The target is an L,D-TPase catalytic domain-containing protein from a Rhodospirillaceae bacterium.

Target sequence: MEIIVTQAHKRRAVLSFGKMEAPCSIGKGGITKNKAEGDLCTPAGTWALKRVFYRGDRIKEPETGLQTFSISKNMGWSDDPNDKKSYNTLIKKPHSYSHEDLWRSDNIYDIIVELGYNDNPPIIGKGSAIFMHLARDNFEPTAGCVALKSFDLISLLSLVKRGDLLNIIK

Starting minibinder sequence: MTEEEKFRRLSAFEAELRRLHSEIMRAAEEAGLSEEQEDELRTALTRILAREYGDFYWALFGRR

Structure prediction before any mutation:
Amino acid sequence: MEIIVTQAHKRRAVLSFGKMEAPCSIGKGGITKNKAEGDLCTPAGTWALKRVFYRGDRIKEPETGLQTFSISKNMGWSDDPNDKKSYNTLIKKPHSYSHEDLWRSDNIYDIIVELGYNDNPPIIGKGSAIFMHLARDNFEPTAGCVALKSFDLISLLSLVKRGDLLNIIK
Amino acid sequence: MTEEEKFRRLSAFEAELRRLHSEIMRAAEEAGLSEEQEDELRTALTRILAREYGDFYWALFGRR
Repeated sequence: MEIIVTQAHKRRAVLSFGKMEAPCSIGKGGITKNKAEGDLCTPAGTWALKRVFYRGDRIKEPETGLQTFSISKNMGWSDDPNDKKSYNTLIKKPHSYSHEDLWRSDNIYDIIVELGYNDNPPIIGKGSAIFMHLARDNFEPTAGCVALKSFDLISLLSLVKRGDLLNIIK
Repeated sequence: MTEEEKFRRLSAFEAELRRLHSEIMRAAEEAGLSEEQEDELRTALTRILAREYGDFYWALFGRR
């Protein structure tokens, strides 16, 4: 089955999966078919749901058909177009190129779903670190990720099976 | 109502739902439910609260 994300208003989108329907935030730049690194856009297309990362020190392992991994303090995600070896992959810190830290002080990465955008193999500069994760209090736009409130993301993951896809429609 | 006020109300409602979720799960533990029963309850409870959250969201913001 496919999870469907459609932009409903200028700063909001709607996520649906079967009978489930949830509000979500998307990238500040909206949904694009031609994503590039740093454009703040959410990539249109159909993407695999891959690994789930979670703050095992803060929350119970999410119930899901996907593989789950507890986040450790040294986990990062390379977002540097100069990082020819590791661009748009999970990395272990210290890392010599620019990267996101998955161990954050806030809660937006308490649950992360890795998406199959630009990953086989990554194309330098086409965009990196596009996840589903937890939304901020005001559904503030993301830098390109799809963000849901925790009740919705946890509920969604409990319904997801390996092979289900995320379809982001412009 | 302004979008800022809508989000403020939504955040307050979400906080109340989280408290309710915690209280129910604590009551289940105190009642002696097994780990498997607690997991089943947690899943069902999360889906129920997600619907309540969604209904409140749509009442504030409207659909599409």

All structures and binding effects described here are computed predictions, and none has been measured.

What does R18Q, in the binder's first helix, do to the starting design?

Result: The mutation is predicted to be harmful. It trades a long, positively charged side chain for a shorter, neutral one. Neither design can be placed reliably on the target, so there are no trustworthy contacts to explain the difference. The starting design remains the baseline, the best design so far and the one each new variant is built on and compared with.

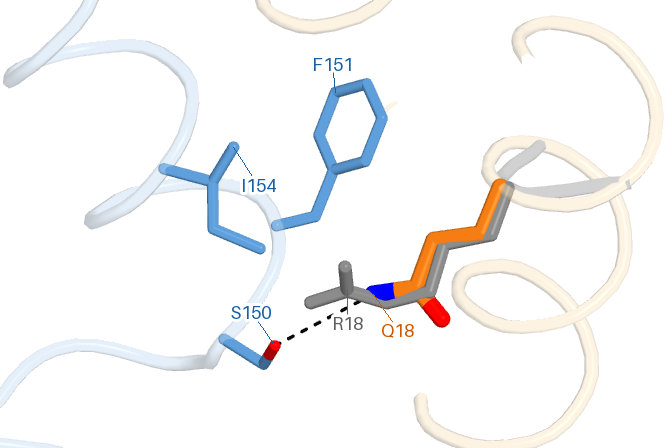
R18Q near target S150, F151 and I154, with the old binder laid onto the new pose, the old side chain in gray, the new one in orange and target residues in blue. The close-ups each come from a single predicted structure, whose polar contacts are dashed; a bond that most other predictions lack is treated as absent in the text.

How does the binder respond to L17E/A50F, one mutation in each helix?

Result: This pair is predicted to be harmful and is dropped. A leucine in the first helix becomes an acid, and a small alanine in the second becomes a bulky aromatic. The binding position is uncertain both before and after, and the loss cannot be assigned to either mutation.

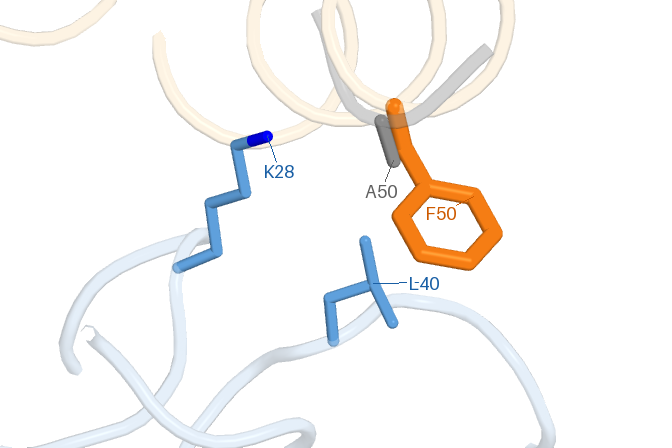
A50F with target K28 and L40, the old binder laid onto the new pose.

What happens when R18Q is combined with D39Q in the second helix?

Result: Together they are predicted to be helpful, and this variant becomes the baseline. A definite binding arrangement now emerges. Binder Q18 hydrogen-bonds to target S150 and rests against F151, while binder Q39 lies against target E63 and hydrogen-bonds to it.

Since R18Q alone was unfavorable, D39Q is what makes the difference between those two variants. An aspartate would probably be repelled by the negative charge of E63, whereas glutamine is neutral and can donate a hydrogen bond.

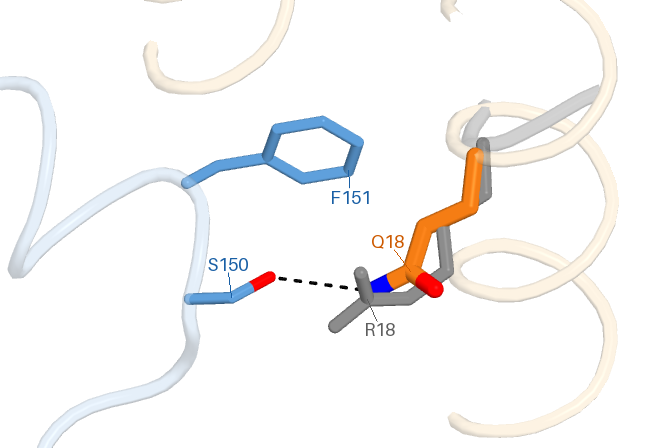
R18Q with target S150 and F151.

What comes of H21F/T46A, in the first and second helices respectively?

Result: The variant is predicted to be very helpful, and both mutations are carried forward. Binder F21 touches target F151, as the histidine did. Binder T46 lay against target F151, I154 and S155, while the smaller A46 keeps only I154. Along the second helix, new contacts join binder R47 to target S155, A50 to D152 and Y53 to F139, although Q39 loses its hydrogen bond to E63.

Phenylalanine may be a better nonpolar partner for F151, and alanine may let the helix settle closer. Neither mutation is tested alone, so the credit belongs to the pair.

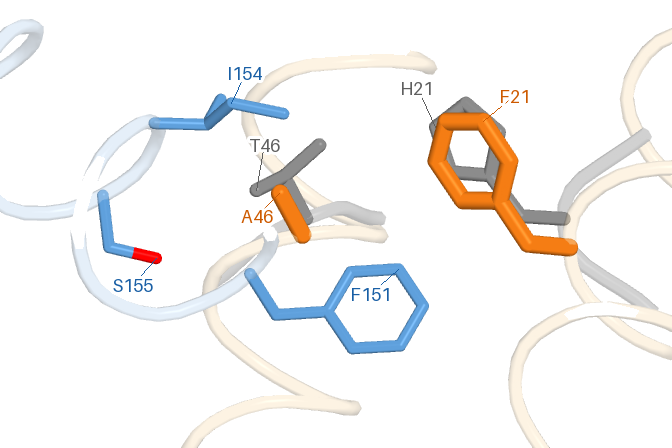
T46A and H21F with target F151, I154 and S155.

What if Q39D restores the original aspartate in the second helix?

Result: The reversal is predicted to be very harmful, so Q39 stays. In the baseline this glutamine sits against target E63, and with aspartate the binder no longer has a dependable placement. Because Q39 matters even without its hydrogen bond, the likeliest lesson is to avoid setting one negative charge beside another.

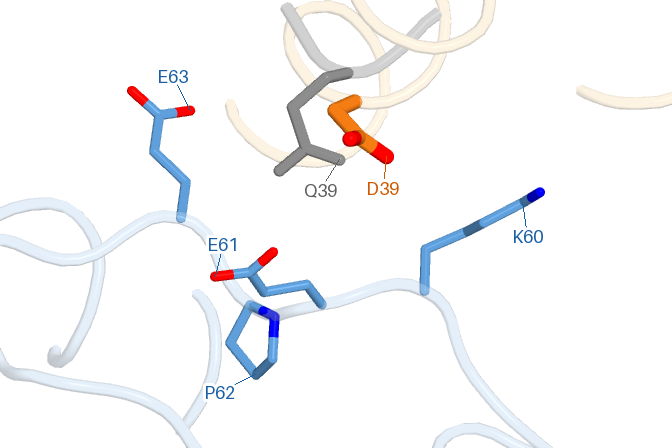
Q39D with target K60, E61, P62 and E63, the variant laid onto the earlier design's pose.

How does G54S, farther along the second helix, affect the design?

Result: Serine here is predicted to be helpful and joins the baseline. The glycine made no lasting contact with the target. Binder S54 hydrogen-bonds to target D152 and to the backbone of target E21, and binder R47 gains a hydrogen bond to the backbone of target S158. A small hydroxyl group seems well suited to these polar partners, and replacing flexible glycine may also steady the helix.

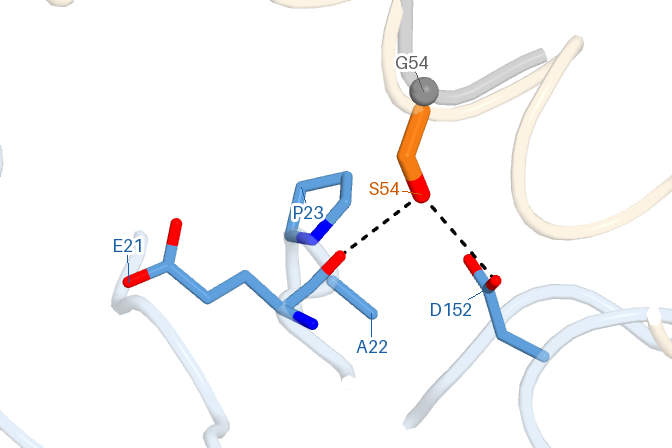
G54S with target E21, A22, P23 and D152.

What is the effect of Q18Y/R47P, which changes both helices?

Result: Predicted to be very harmful, this variant is discarded. In the baseline, binder Q18 engages target S150 and F151, while binder R47 lies along target S155 and L159 and hydrogen-bonds to both the side chain and backbone of S158. The variant has no reliable bound arrangement.

Proline is a natural suspect, since it removes the arginine's reach and lacks the backbone NH that a helix needs. The tyrosine may contribute too, and this variant cannot separate them.

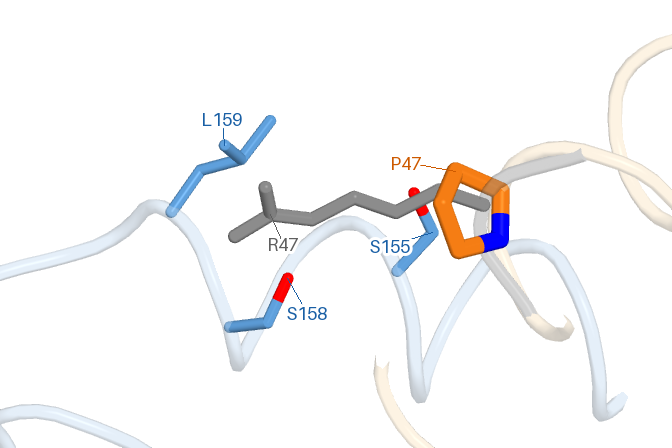
R47P with target S155, S158 and L159.

What does Q18F do at that same position in the first helix?

Result: It is predicted to be harmless but brings no clear gain, so the baseline keeps Q18. The hydrogen bond to target S150 disappears, and the phenylalanine instead leans on both S150 and F151. The added surface contact may compensate for the lost bond. Room for a ring here also strengthens the suspicion about proline in the previous variant, though tyrosine itself is never tested alone.

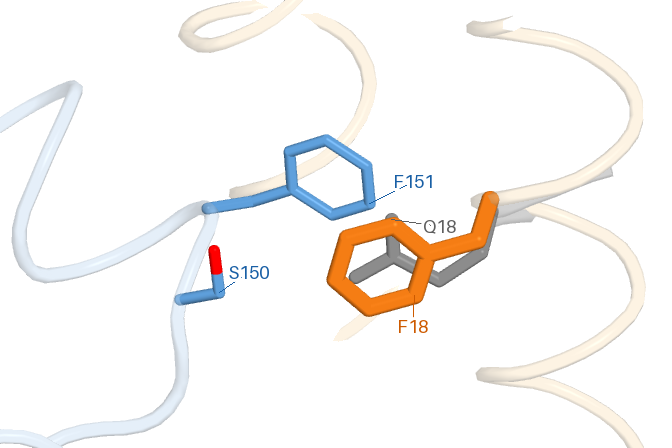
Q18F with target S150 and F151.

What happens when Y53F removes a hydroxyl group from the second helix?

Result: The mutation is predicted to be helpful and is carried forward. Both rings sit against target F139 and K149, so a change of partners does not explain the gain. The tyrosine hydroxyl makes no hydrogen bond to the target, and one possibility is that removing it avoids the cost of shielding an unpaired polar group from water.

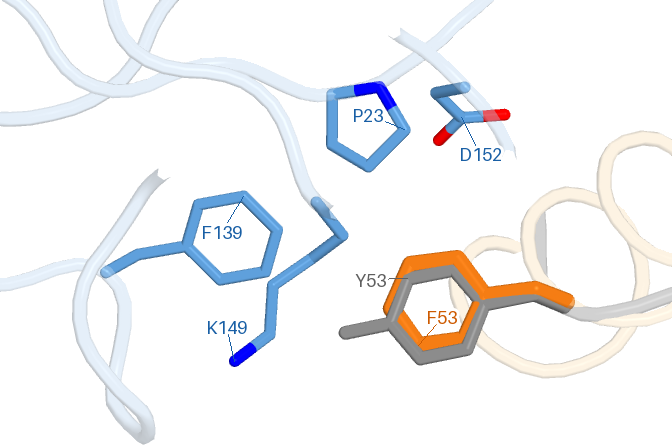
Y53F with target P23, F139, K149 and D152.

How does the second helix take T43I/L49K?

Result: The combination is predicted to be very harmful, and the baseline stands. Binder T43 had a hydrogen bond to target E63, and binder L49 lay against target F151. After the change, the binder's position is uncertain. Isoleucine cannot make the threonine's bond, and lysine brings a charge to a nonpolar contact. Either could contribute to the loss.

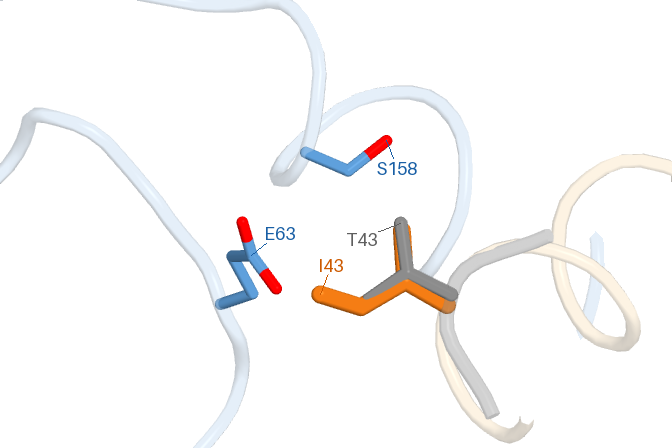
T43I with target E63 and S158, the variant laid onto the earlier design's pose.

What follows from E3R/A50E, near the start of the first helix and within the second?

Result: These mutations are predicted to be very harmful together and are not kept. Binder E3 formed a salt bridge with target R12, and binder A50 nestled against target F151 and D152. No convincing binding mode remains. Both changes could create repulsion, with arginine facing R12 and glutamate facing D152, and the larger glutamate may also crowd the site. Their separate effects are unknown.

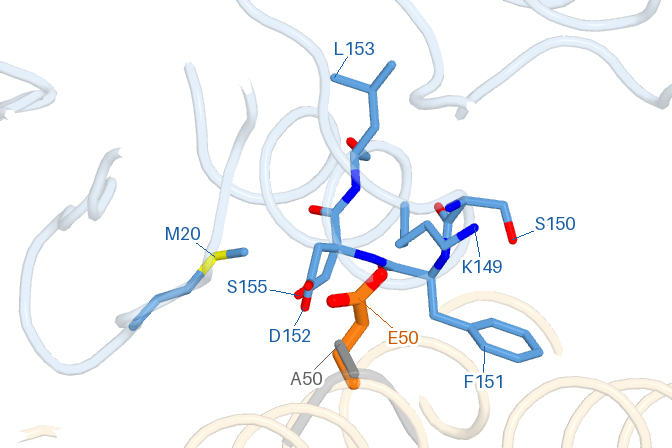
A50E with target M20, K149, S150, F151, D152, L153 and S155, the variant laid onto the earlier design's pose.

How does the design fare with F7Q in the first helix alongside Q39D?

Result: This variant is predicted to be very harmful and is set aside. In the current baseline, binder F7 rests against target R12, N138 and F139, and Q39 again hydrogen-bonds to target E63. The variant cannot be positioned with confidence. Q39D alone already caused a large predicted loss, so this outcome says little about F7Q.

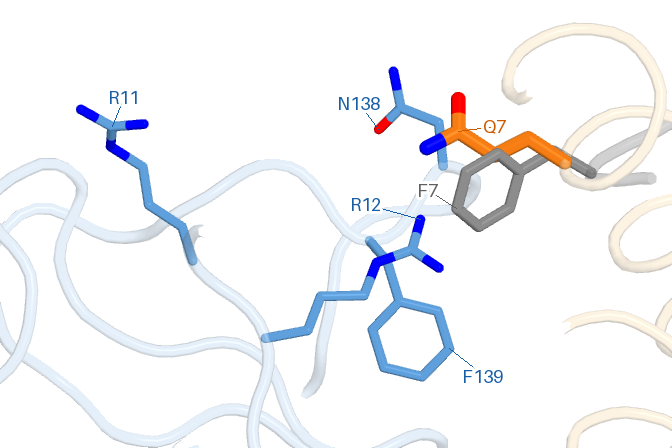
F7Q with target R11, R12, N138 and F139.

And what if F7Q is paired with S54W?

Result: Again the pair is predicted to be very harmful, leaving the baseline unchanged and the variant without a settled placement. Glutamine removes the ring that met target R12, N138 and F139. Tryptophan replaces the serine that bonded to target D152 and the E21 backbone, and may be too large for that space. Both explanations are plausible, but neither is isolated.

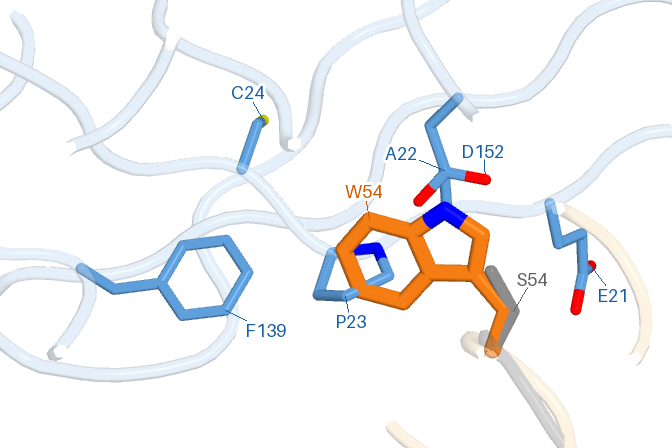
S54W with target E21, A22, P23, C24, F139 and D152, the variant laid onto the earlier design's pose.

What does R42Q/W58I do along the second helix?

Result: Overall it is predicted to be harmless, with no clear benefit, and it is not adopted. Binder Q42 keeps the arginine's contact with target K60 and adds a hydrogen bond to its backbone. Nearby, binder E38 gains a salt bridge with K60, and Q39 bonds to the backbone of target E61.

At the other end, binder W58 covered target V14, A22 and P23, whereas I58 makes no consistent contact. Binder S54 loses its hydrogen bonds, and R47 loses its bond to the S158 backbone. Gains at one end of the helix appear to offset losses at the other.

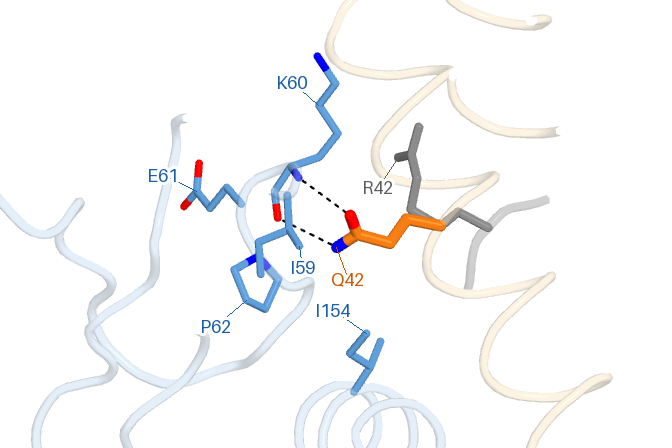
R42Q with target I59, K60, E61, P62 and I154.

What happens when T43V swaps a hydroxyl for a methyl group in the second helix?

Result: The swap is predicted to be harmless, and with no clear advantage the baseline retains T43. Valine gives up the hydrogen bond to target E63 but fits against E63 and S158, while binder Q39 gains a bond to the target's E61 backbone. The threonine's bond therefore seems dispensable. That points toward L49K in the earlier T43I/L49K variant, although isoleucine's extra bulk could also have mattered.

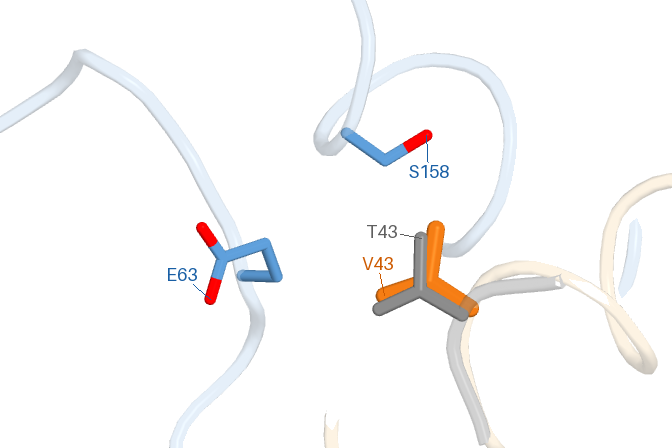
T43V with target E63 and S158.

How does the first helix respond to F7V/L17Q?

Result: The pair is predicted to be harmful and is left out. Binder F7 touched target R12, N138 and F139, but the smaller valine reaches only N138. Binder Q17 still meets target F151, now with a polar amide in place of leucine's hydrocarbon. Both changes plausibly weaken nonpolar contact, though their shares cannot be separated.

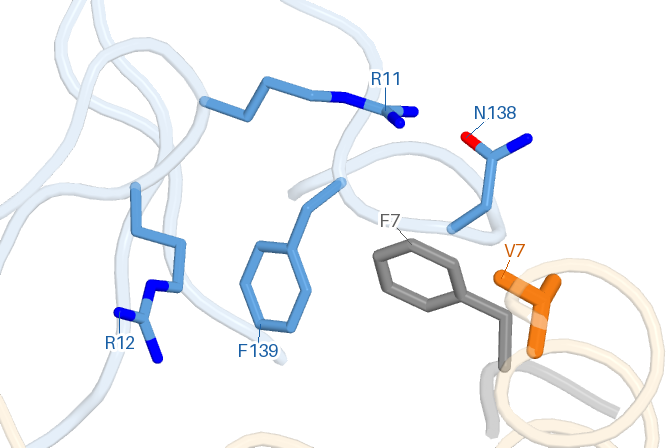
F7V with target R11, R12, N138 and F139.

The best design overall carries R18Q/H21F/D39Q/T46A/Y53F/G54S. It is predicted to bind far better than the starting design, and its modelled interface is well defined.

Final sequence: MTEEEKFRRLSAFEAELQRLFSEIMRAAEEAGLSEEQEQELRTALARILAREFSDFYWALFGRR

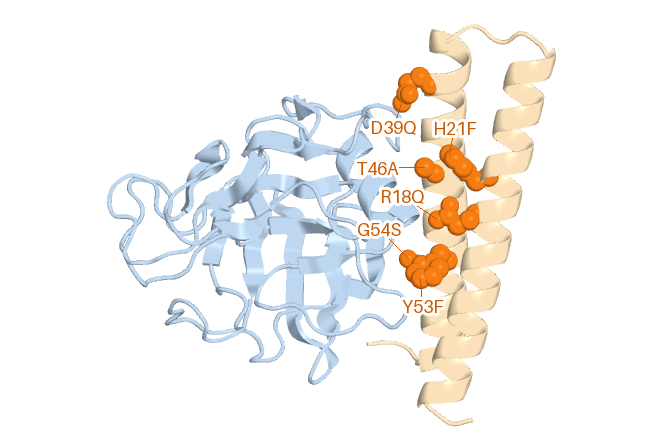
The whole final complex, with the target in pale blue, the binder in pale orange and side chains that differ from the start as orange spheres.

For this target, the predictions favor nonpolar side chains around its F151 and F139. Binder L17, F21, L49 and A50 gather around F151, with a small A46 against neighboring I154. Binder F7, L10, F53 and Y57 meet F139, and phenylalanine is preferred to tyrosine at position 53. Binder W58 extends the contact over target V14, A22 and P23, though it can be replaced when R42Q comes with it.

Around these patches, the predictions favor well-matched polar groups: neutral Q39 beside target E63, small S54 between target D152 and the E21 backbone, and long R47 reaching target S158. The modelled salt bridges pair binder E3, E14 and R64 with target R12, K149 and E21 respectively, though none is tested alone. Binder position 18 accepts glutamine or phenylalanine, and position 43 accepts threonine or valine.

The clearest thing to avoid is aspartate at binder position 39. Evidence from paired mutations also argues, less firmly, against proline at 47, charge at 49 or 50, arginine at 3, a bulky residue at 54, and giving up the nonpolar contacts of F7 and L17.